# Swapping residues in a minibinder against a Cro/CI family regulator

The target, a Cro/CI family transcriptional regulator from Anaerofustis stercorihominis (possibly one domain of it): MNLRKAVTDRIKELCRENHMSINAMANMCGMPPSTIYSIMKGKSQNPCLNTVYHICLGMNMPLSEFFDSPIFSEYEDI

The starting minibinder, 82 residues long: MSEEEFYRELEELKKKLEELKKKGGEGFLPMLRELSKFLEKVRKENPKDFEKYFNITAEAVAPLFTEGLIAYMKYRKKKANQ

The predicted pose of the binder on its target:
């Protein structure tokens, strides 16, 4: 599903911009790295809201800023 | 805040989000702002129980969030192609 891909790519972008690994970001945001990897592997049973919210909280980023990225303009909704 | 007050305010949030969802993709970022305001209040007033209340909120709004994000991505792709 392209929704999950867009969220995953935004997380990777934030890691790159902040010079962090996925593991480092997860730990900074108070979650196990497996939570983020679960979304990337397509095994998430719920929307990404929980993970995205906690990333934004840990990074002191408004939730709207996470989704205000060209990444969300590039994917087909299938 | 009390548990009764939380559920009352959660229902008010859901009504606001449903109205914003009617705006299609343009309503998504405003939906996120309303959700953030609600969650910040819950976190400040219930720090020990925040994760419990967060999980209840997330489950209750999950369909609205998912449908809103889909509409938002369609809106953004349409704008990018103009």

The site is mostly helical. Helices 2 and 3 of the binder cover a hydrophobic surface that includes target Leu3, Leu49, Tyr53, Leu63, Phe67 and Phe72, and make polar contacts with target His54, Asp68 and Ser73.

Every structure and outcome here is computed, not measured. Each trial is compared with the reference, meaning the best design so far.

## Trial 1: Phe65Leu

If we make Phe65Leu, do we lose affinity?

Prediction: Yes, modelled affinity falls. In helix 3, binder Phe65 spans target Pro47, Leu49 and Phe67, whereas leucine reaches only Leu49. The smaller side chain probably underfills this patch.

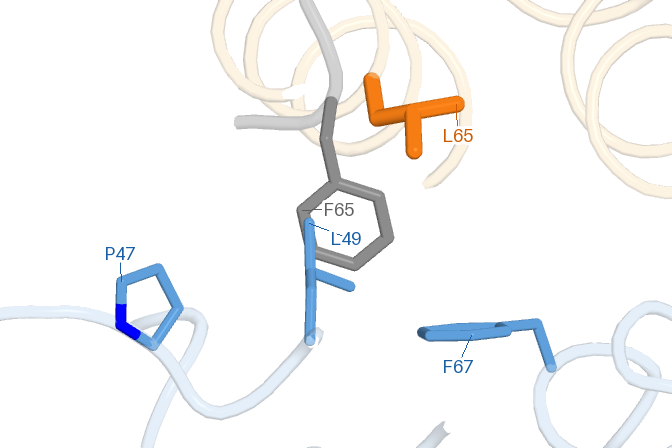
Phe65Leu, with the old side chain gray, the new one orange, and target Pro47, Leu49 and Phe67 blue. Here and below, any dashes link polar atoms that lie close in one sampled model; the discussion ignores those that don't recur across predictions.

## Trial 2: Phe50Trp/Glu51Gln/Arg76Lys

Should I expect these swaps to leave binding intact, or change it?

Prediction: Expect a change for the worse. On the binder, the ring at position 50 moves from target Tyr53 to His54 and Leu57, and Gln51 loses the hydrogen bond to target His54. Lys76 stays positive but loses the salt bridge to target Asp68 and the hydrogen bond to Ser73. Any of these could contribute.

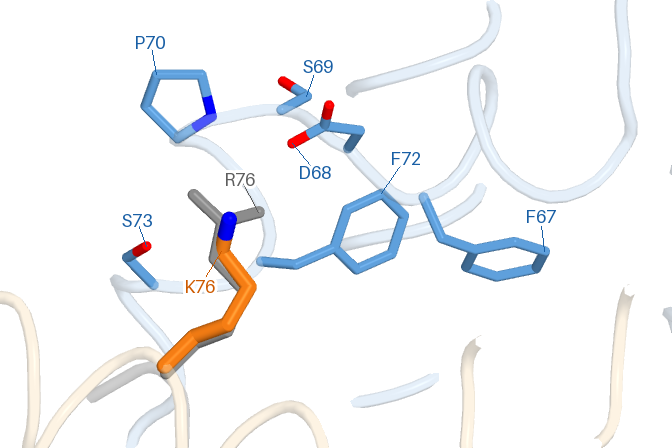
Arg76Lys beside target Asp68, Phe72 and Ser73.

## Trial 3: Phe28Tyr/Leu69Phe/Arg76Glu

What is the net effect on binding when the reference takes these swaps?

Prediction: A large computed loss, with no reliable placement of the binder. In the reference, binder Phe28 and Leu69 both rest against target Phe67. Larger residues may crowd it, and binder Glu76 may repel target Asp68.

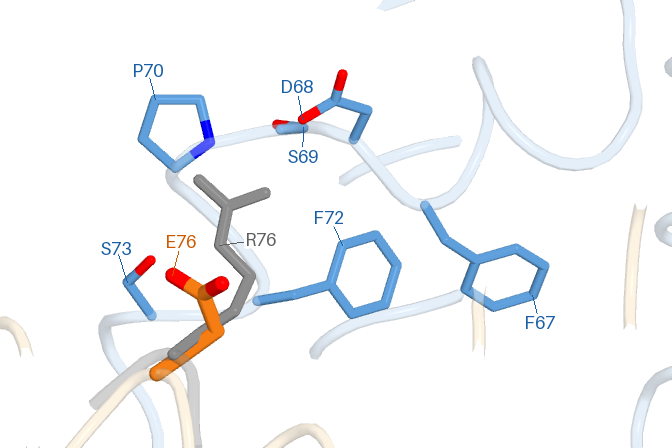
Arg76Glu laid onto the reference pose, near target Asp68, Phe72 and Ser73.

## Trial 4: Ala62Tyr/Phe65His/Tyr72Thr

Does this variant bind less well than the reference?

Prediction: Yes, it is predicted to bind far less well, and its position is uncertain. Binder Ala62 originally touches target Pro47, where tyrosine may not fit. The other swaps replace both helix 3 rings that meet target Phe67, plausibly leaving it poorly covered.

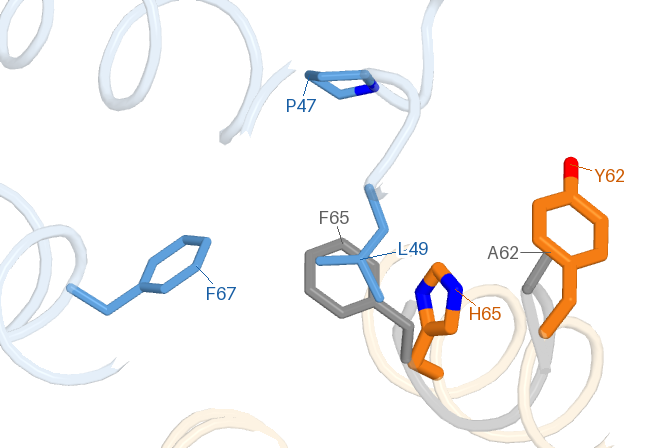
Phe65His and Ala62Tyr with target Pro47, Leu49 and Phe67.

## Trial 5: Leu39Ile/Tyr72Leu/Lys77Asp

If we make these swaps, do we lose affinity?

Prediction: Yes, computed affinity falls. Binder Ile39 still meets target Tyr53, and binder Asp77 sits more fully against target Tyr75 than lysine does. Binder Leu72, however, loses tyrosine's packing and backbone hydrogen bond with target Phe67. The links to target His54 (a hydrogen bond) and Asp68 (a salt bridge) also disappear, so the cost may be shared.

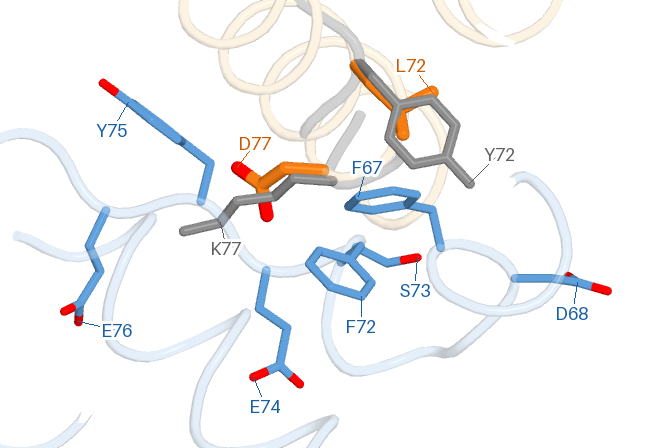
Lys77Asp and Tyr72Leu with target Phe67, Phe72 and Tyr75.

## Trial 6: Arg43Lys

Should I expect Arg43Lys to leave binding intact, or change it?

Prediction: Expect it to stay about intact. Either side chain at this helix 2 position only grazes target Leu57, and the charge is conserved, which may explain the tolerance. The starting design remains the reference.

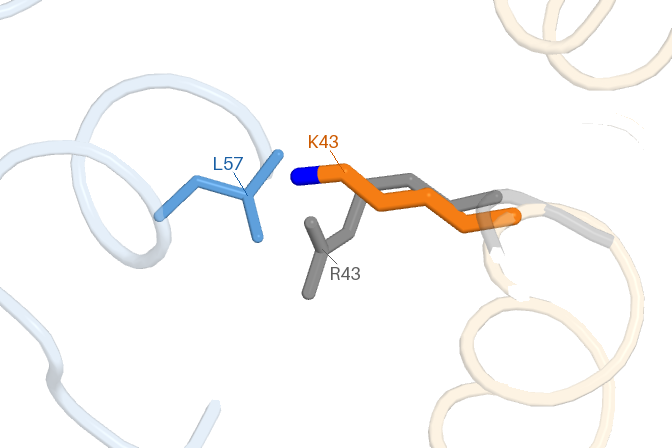
Arg43Lys beside target Leu57.

## Trial 7: Phe28Ser/Arg43Lys/Lys77Leu

What is the net effect of this combination on binding?

Prediction: A large predicted loss, with no dependable bound arrangement. Arg43Lys is about neutral alone, and binder Lys77 only brushes the target in the reference. Removing the binder's Phe28 ring from target Phe67 is therefore a plausible cause, though it is not isolated.

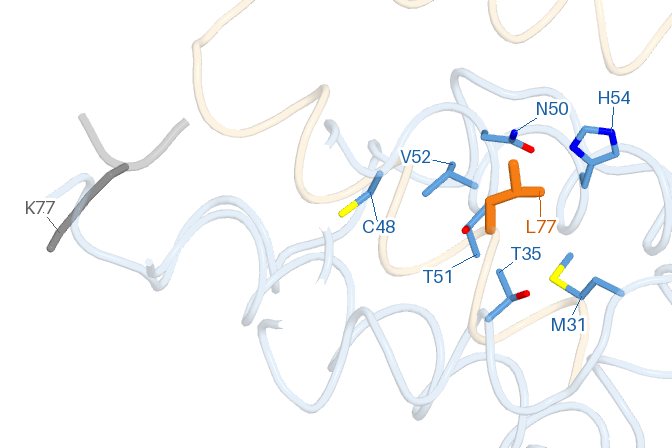
Lys77Leu laid onto the reference pose, with target residues including Cys48, Asn50 and His54.

## Trial 8: Phe28Arg/Leu29Met/Phe50Leu

Does this variant bind less well than the reference?

Prediction: Yes, modelled binding is far weaker, and the new contacts cannot be read reliably. In the reference, binder Phe28, Leu29 and Phe50 meet target Phe67, Ser64 and Tyr53, respectively. Losing aromatic packing while bringing a charge to a hydrophobic patch is probably costly.

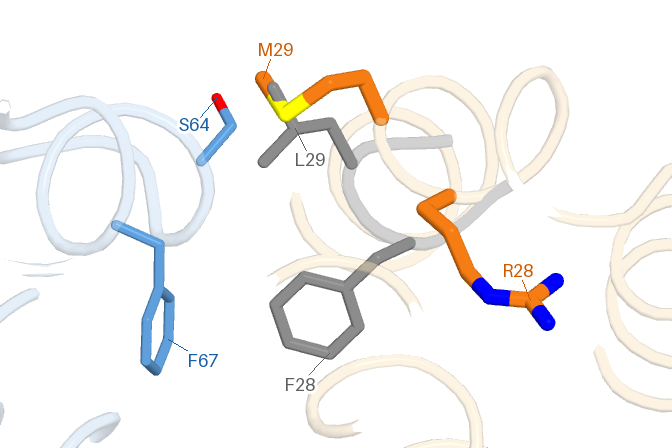
Leu29Met and Phe28Arg with target Ser64 and Phe67.

## Trial 9: Ser36Asp

If we make Ser36Asp, do we lose affinity?

Prediction: No, we gain predicted affinity. In helix 2, binder Ser36 hardly reaches target Leu63, while aspartate lies against it and hydrogen-bonds to its backbone. A carboxylate is a good partner for a backbone NH and may steady the helix: binder Leu29 and Leu35 gain contacts with target Phe67 and Leu63, respectively. This variant becomes the reference.

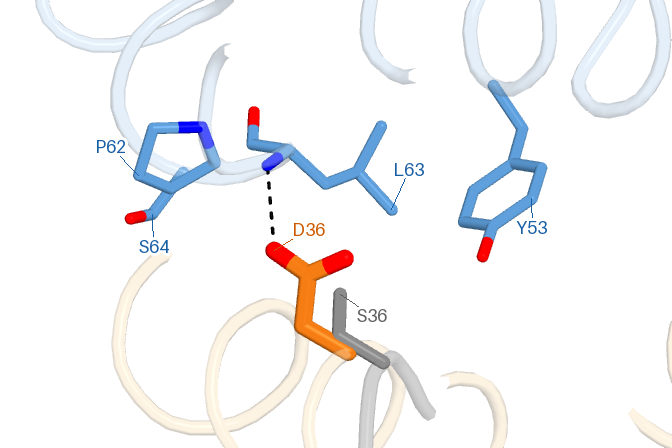
Ser36Asp with target Tyr53, Pro62, Leu63 and Ser64.

## Trial 10: Phe28Val/Arg33Thr/Met73Phe

Should I expect these swaps to preserve binding, or change it?

Prediction: Expect a large change for the worse. Binder Val28 loses hold of target Phe67, while position 33 stays marginal. Binder Phe73 trades target Tyr75 for Met1, and neighbouring binder Tyr72 comes off target Phe72. The lost aromatic packing may account for the drop.

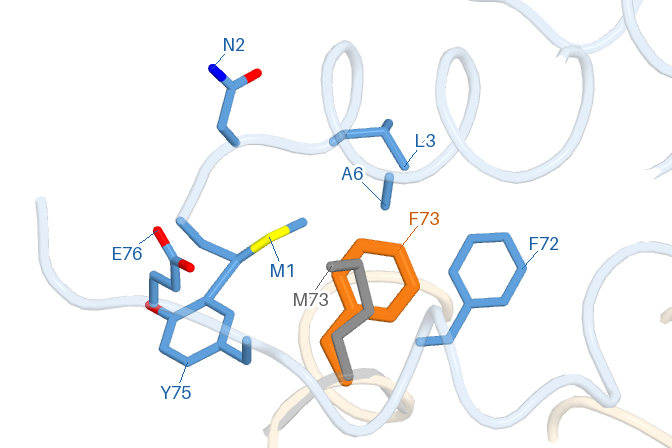
Met73Phe among target Met1, Leu3, Ala6, Phe72 and Tyr75.

## Trial 11: Glu51Arg/Lys74His/Arg76Ala

What is the net effect on binding when the reference is altered this way?

Prediction: A large modelled loss. Reversing the charge at binder position 51 removes its hydrogen bond to target His54. Binder Ala76 still touches target Ser73 but cannot make arginine's hydrogen bonds or its salt bridge to target Asp68. A new contact between binder His74 and target Met1 apparently cannot compensate.

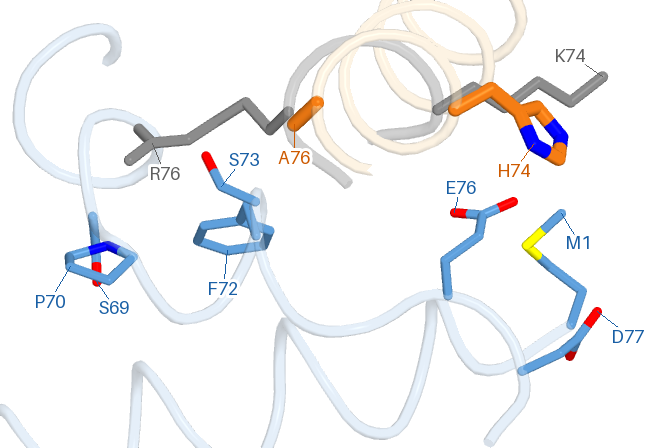
Arg76Ala and Lys74His with target Met1, Ser69, Phe72 and Ser73.

## Trial 12: Arg33His/Leu39Ala/Arg76His

Does this variant bind less well than the reference?

Prediction: Yes, computed binding is far weaker. Binder His33 remains peripheral and Ala39 still meets target Tyr53. Binder His76 keeps only packing against target Ser73, losing the salt bridge and hydrogen bonds, probably because it is shorter and mostly uncharged. Some packing against target His54, Ser64 and Phe67 goes too.

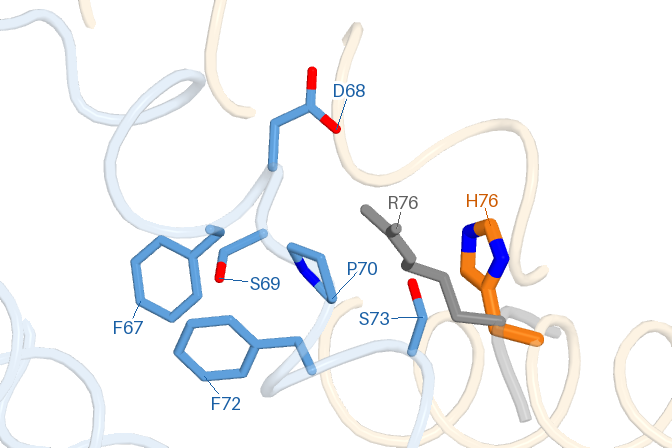
Arg76His near target Asp68, Ser69, Phe72 and Ser73.

## Trial 13: Leu35Val/Leu39Ile/Phe54Glu

If we make these swaps, does affinity drop?

Prediction: Yes, predicted affinity falls. Binder Glu54 exchanges phenylalanine's packing for hydrogen bonds to target Tyr53 and His54 and a contact with Leu57. Binder Val35 loses target Leu49, and binder Phe50 leaves target Tyr53, though Ile39 stays against it. The added polar contacts seem not to repay the disturbed packing.

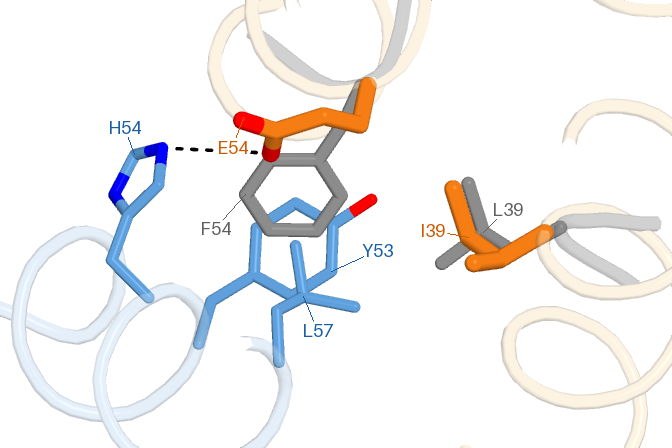
Phe54Glu and Leu39Ile with target Tyr53, His54 and Leu57, the old binder laid onto the new pose.

## Trial 14: Leu39Ile

Should I expect Leu39Ile alone to leave binding intact, or change it?

Prediction: Expect a change for the worse. Both side chains lie against target Tyr53, and only binder Glu51's packing against target His54 is lost, so the contacts explain little. Isoleucine branches close to the backbone and may suit this helix less well.

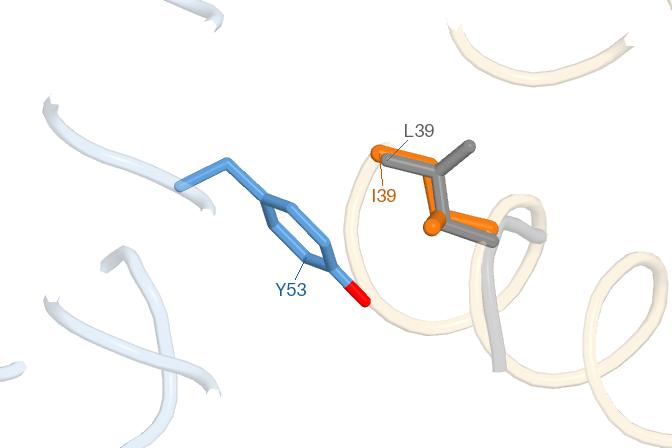
Leu39Ile beside target Tyr53.

## Trial 15: Glu40Asn/Phe54Leu/Val61Ile

What is the net effect of these swaps on binding?

Prediction: A net gain in modelled binding. Binder Glu40 has no lasting target contact, but Asn40 hydrogen-bonds to target Tyr53, as binder Arg43 now does. Binder Leu54 keeps phenylalanine's contacts with target Asn50, Tyr53 and His54, and the larger Ile61 settles against target Leu49, which valine only skims. No swap can be credited alone, and all three join Ser36Asp in the new reference.

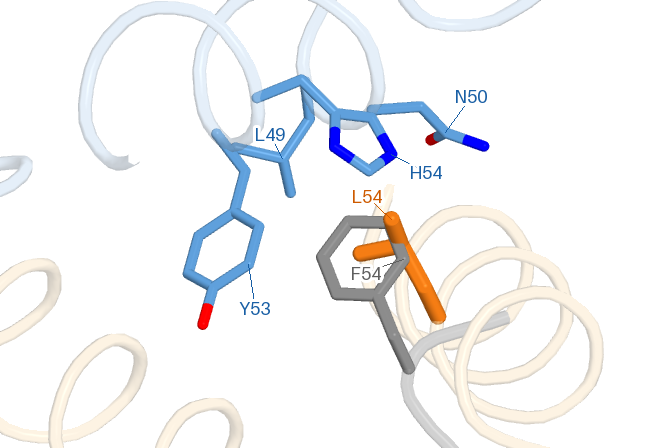
Phe54Leu with target Leu49, Asn50, Tyr53 and His54.

## Trial 16: Tyr72Met

Does the Tyr72Met variant bind less well than the reference?

Prediction: Yes, it is predicted to bind far less well. Binder Tyr72 lies against target Phe67 and Phe72 and hydrogen-bonds to the Phe67 backbone. Methionine keeps only the Phe72 contact, and binder Arg76 loses its hold on target Ser69. The ring and its hydroxyl may both matter, but this swap removes them together.

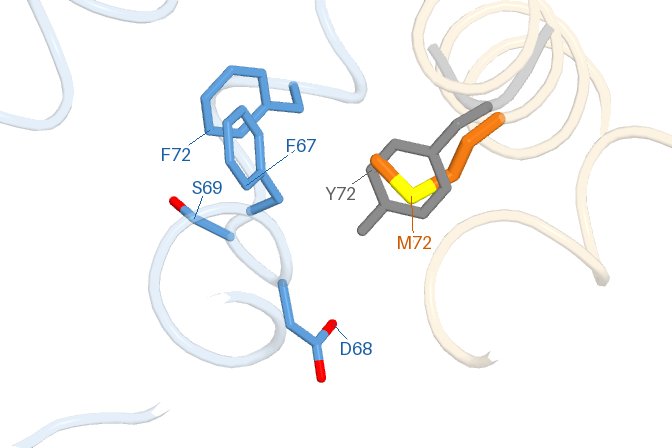
Tyr72Met with target Phe67, Asp68, Ser69 and Phe72.

## The resulting design

The best design comes from trial 15 and carries Ser36Asp/Glu40Asn/Phe54Leu/Val61Ile. It is predicted to bind far better than the start, with a confidently modelled interface.

Its sequence: MSEEEFYRELEELKKKLEELKKKGGEGFLPMLRELDKFLNKVRKENPKDFEKYLNITAEAIAPLFTEGLIAYMKYRKKKANQ

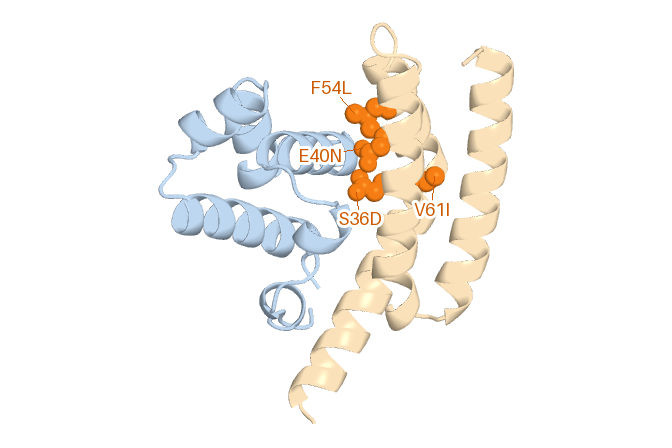
The final complex, with the target pale blue, the binder pale orange and the changed side chains as orange spheres.

## What does this target want from a binder?

The predictions favor a hydrophobic face around target Phe67, built from binder Phe28, Leu32, Phe65, Leu69 and Tyr72. Single swaps support the aromatic rings at binder positions 65 and 72, and leucine over isoleucine at 39, against target Tyr53.

Around that face, they favor well-placed polar groups: binder Asp36 at the backbone of target Leu63, Glu51 at target His54, and Arg76 at target Asp68. Binder Asn40, Leu54 and Ile61 are favored as a set, combining a hydrogen bond to target Tyr53 with aliphatic packing there and at target Leu49.

They disfavor shrinking the binder's rings around target Phe67 or giving up the charged partners of target His54 and Asp68. Every variant replacing binder Phe28, Glu51 or Arg76 is predicted to bind worse, although each also carries other swaps.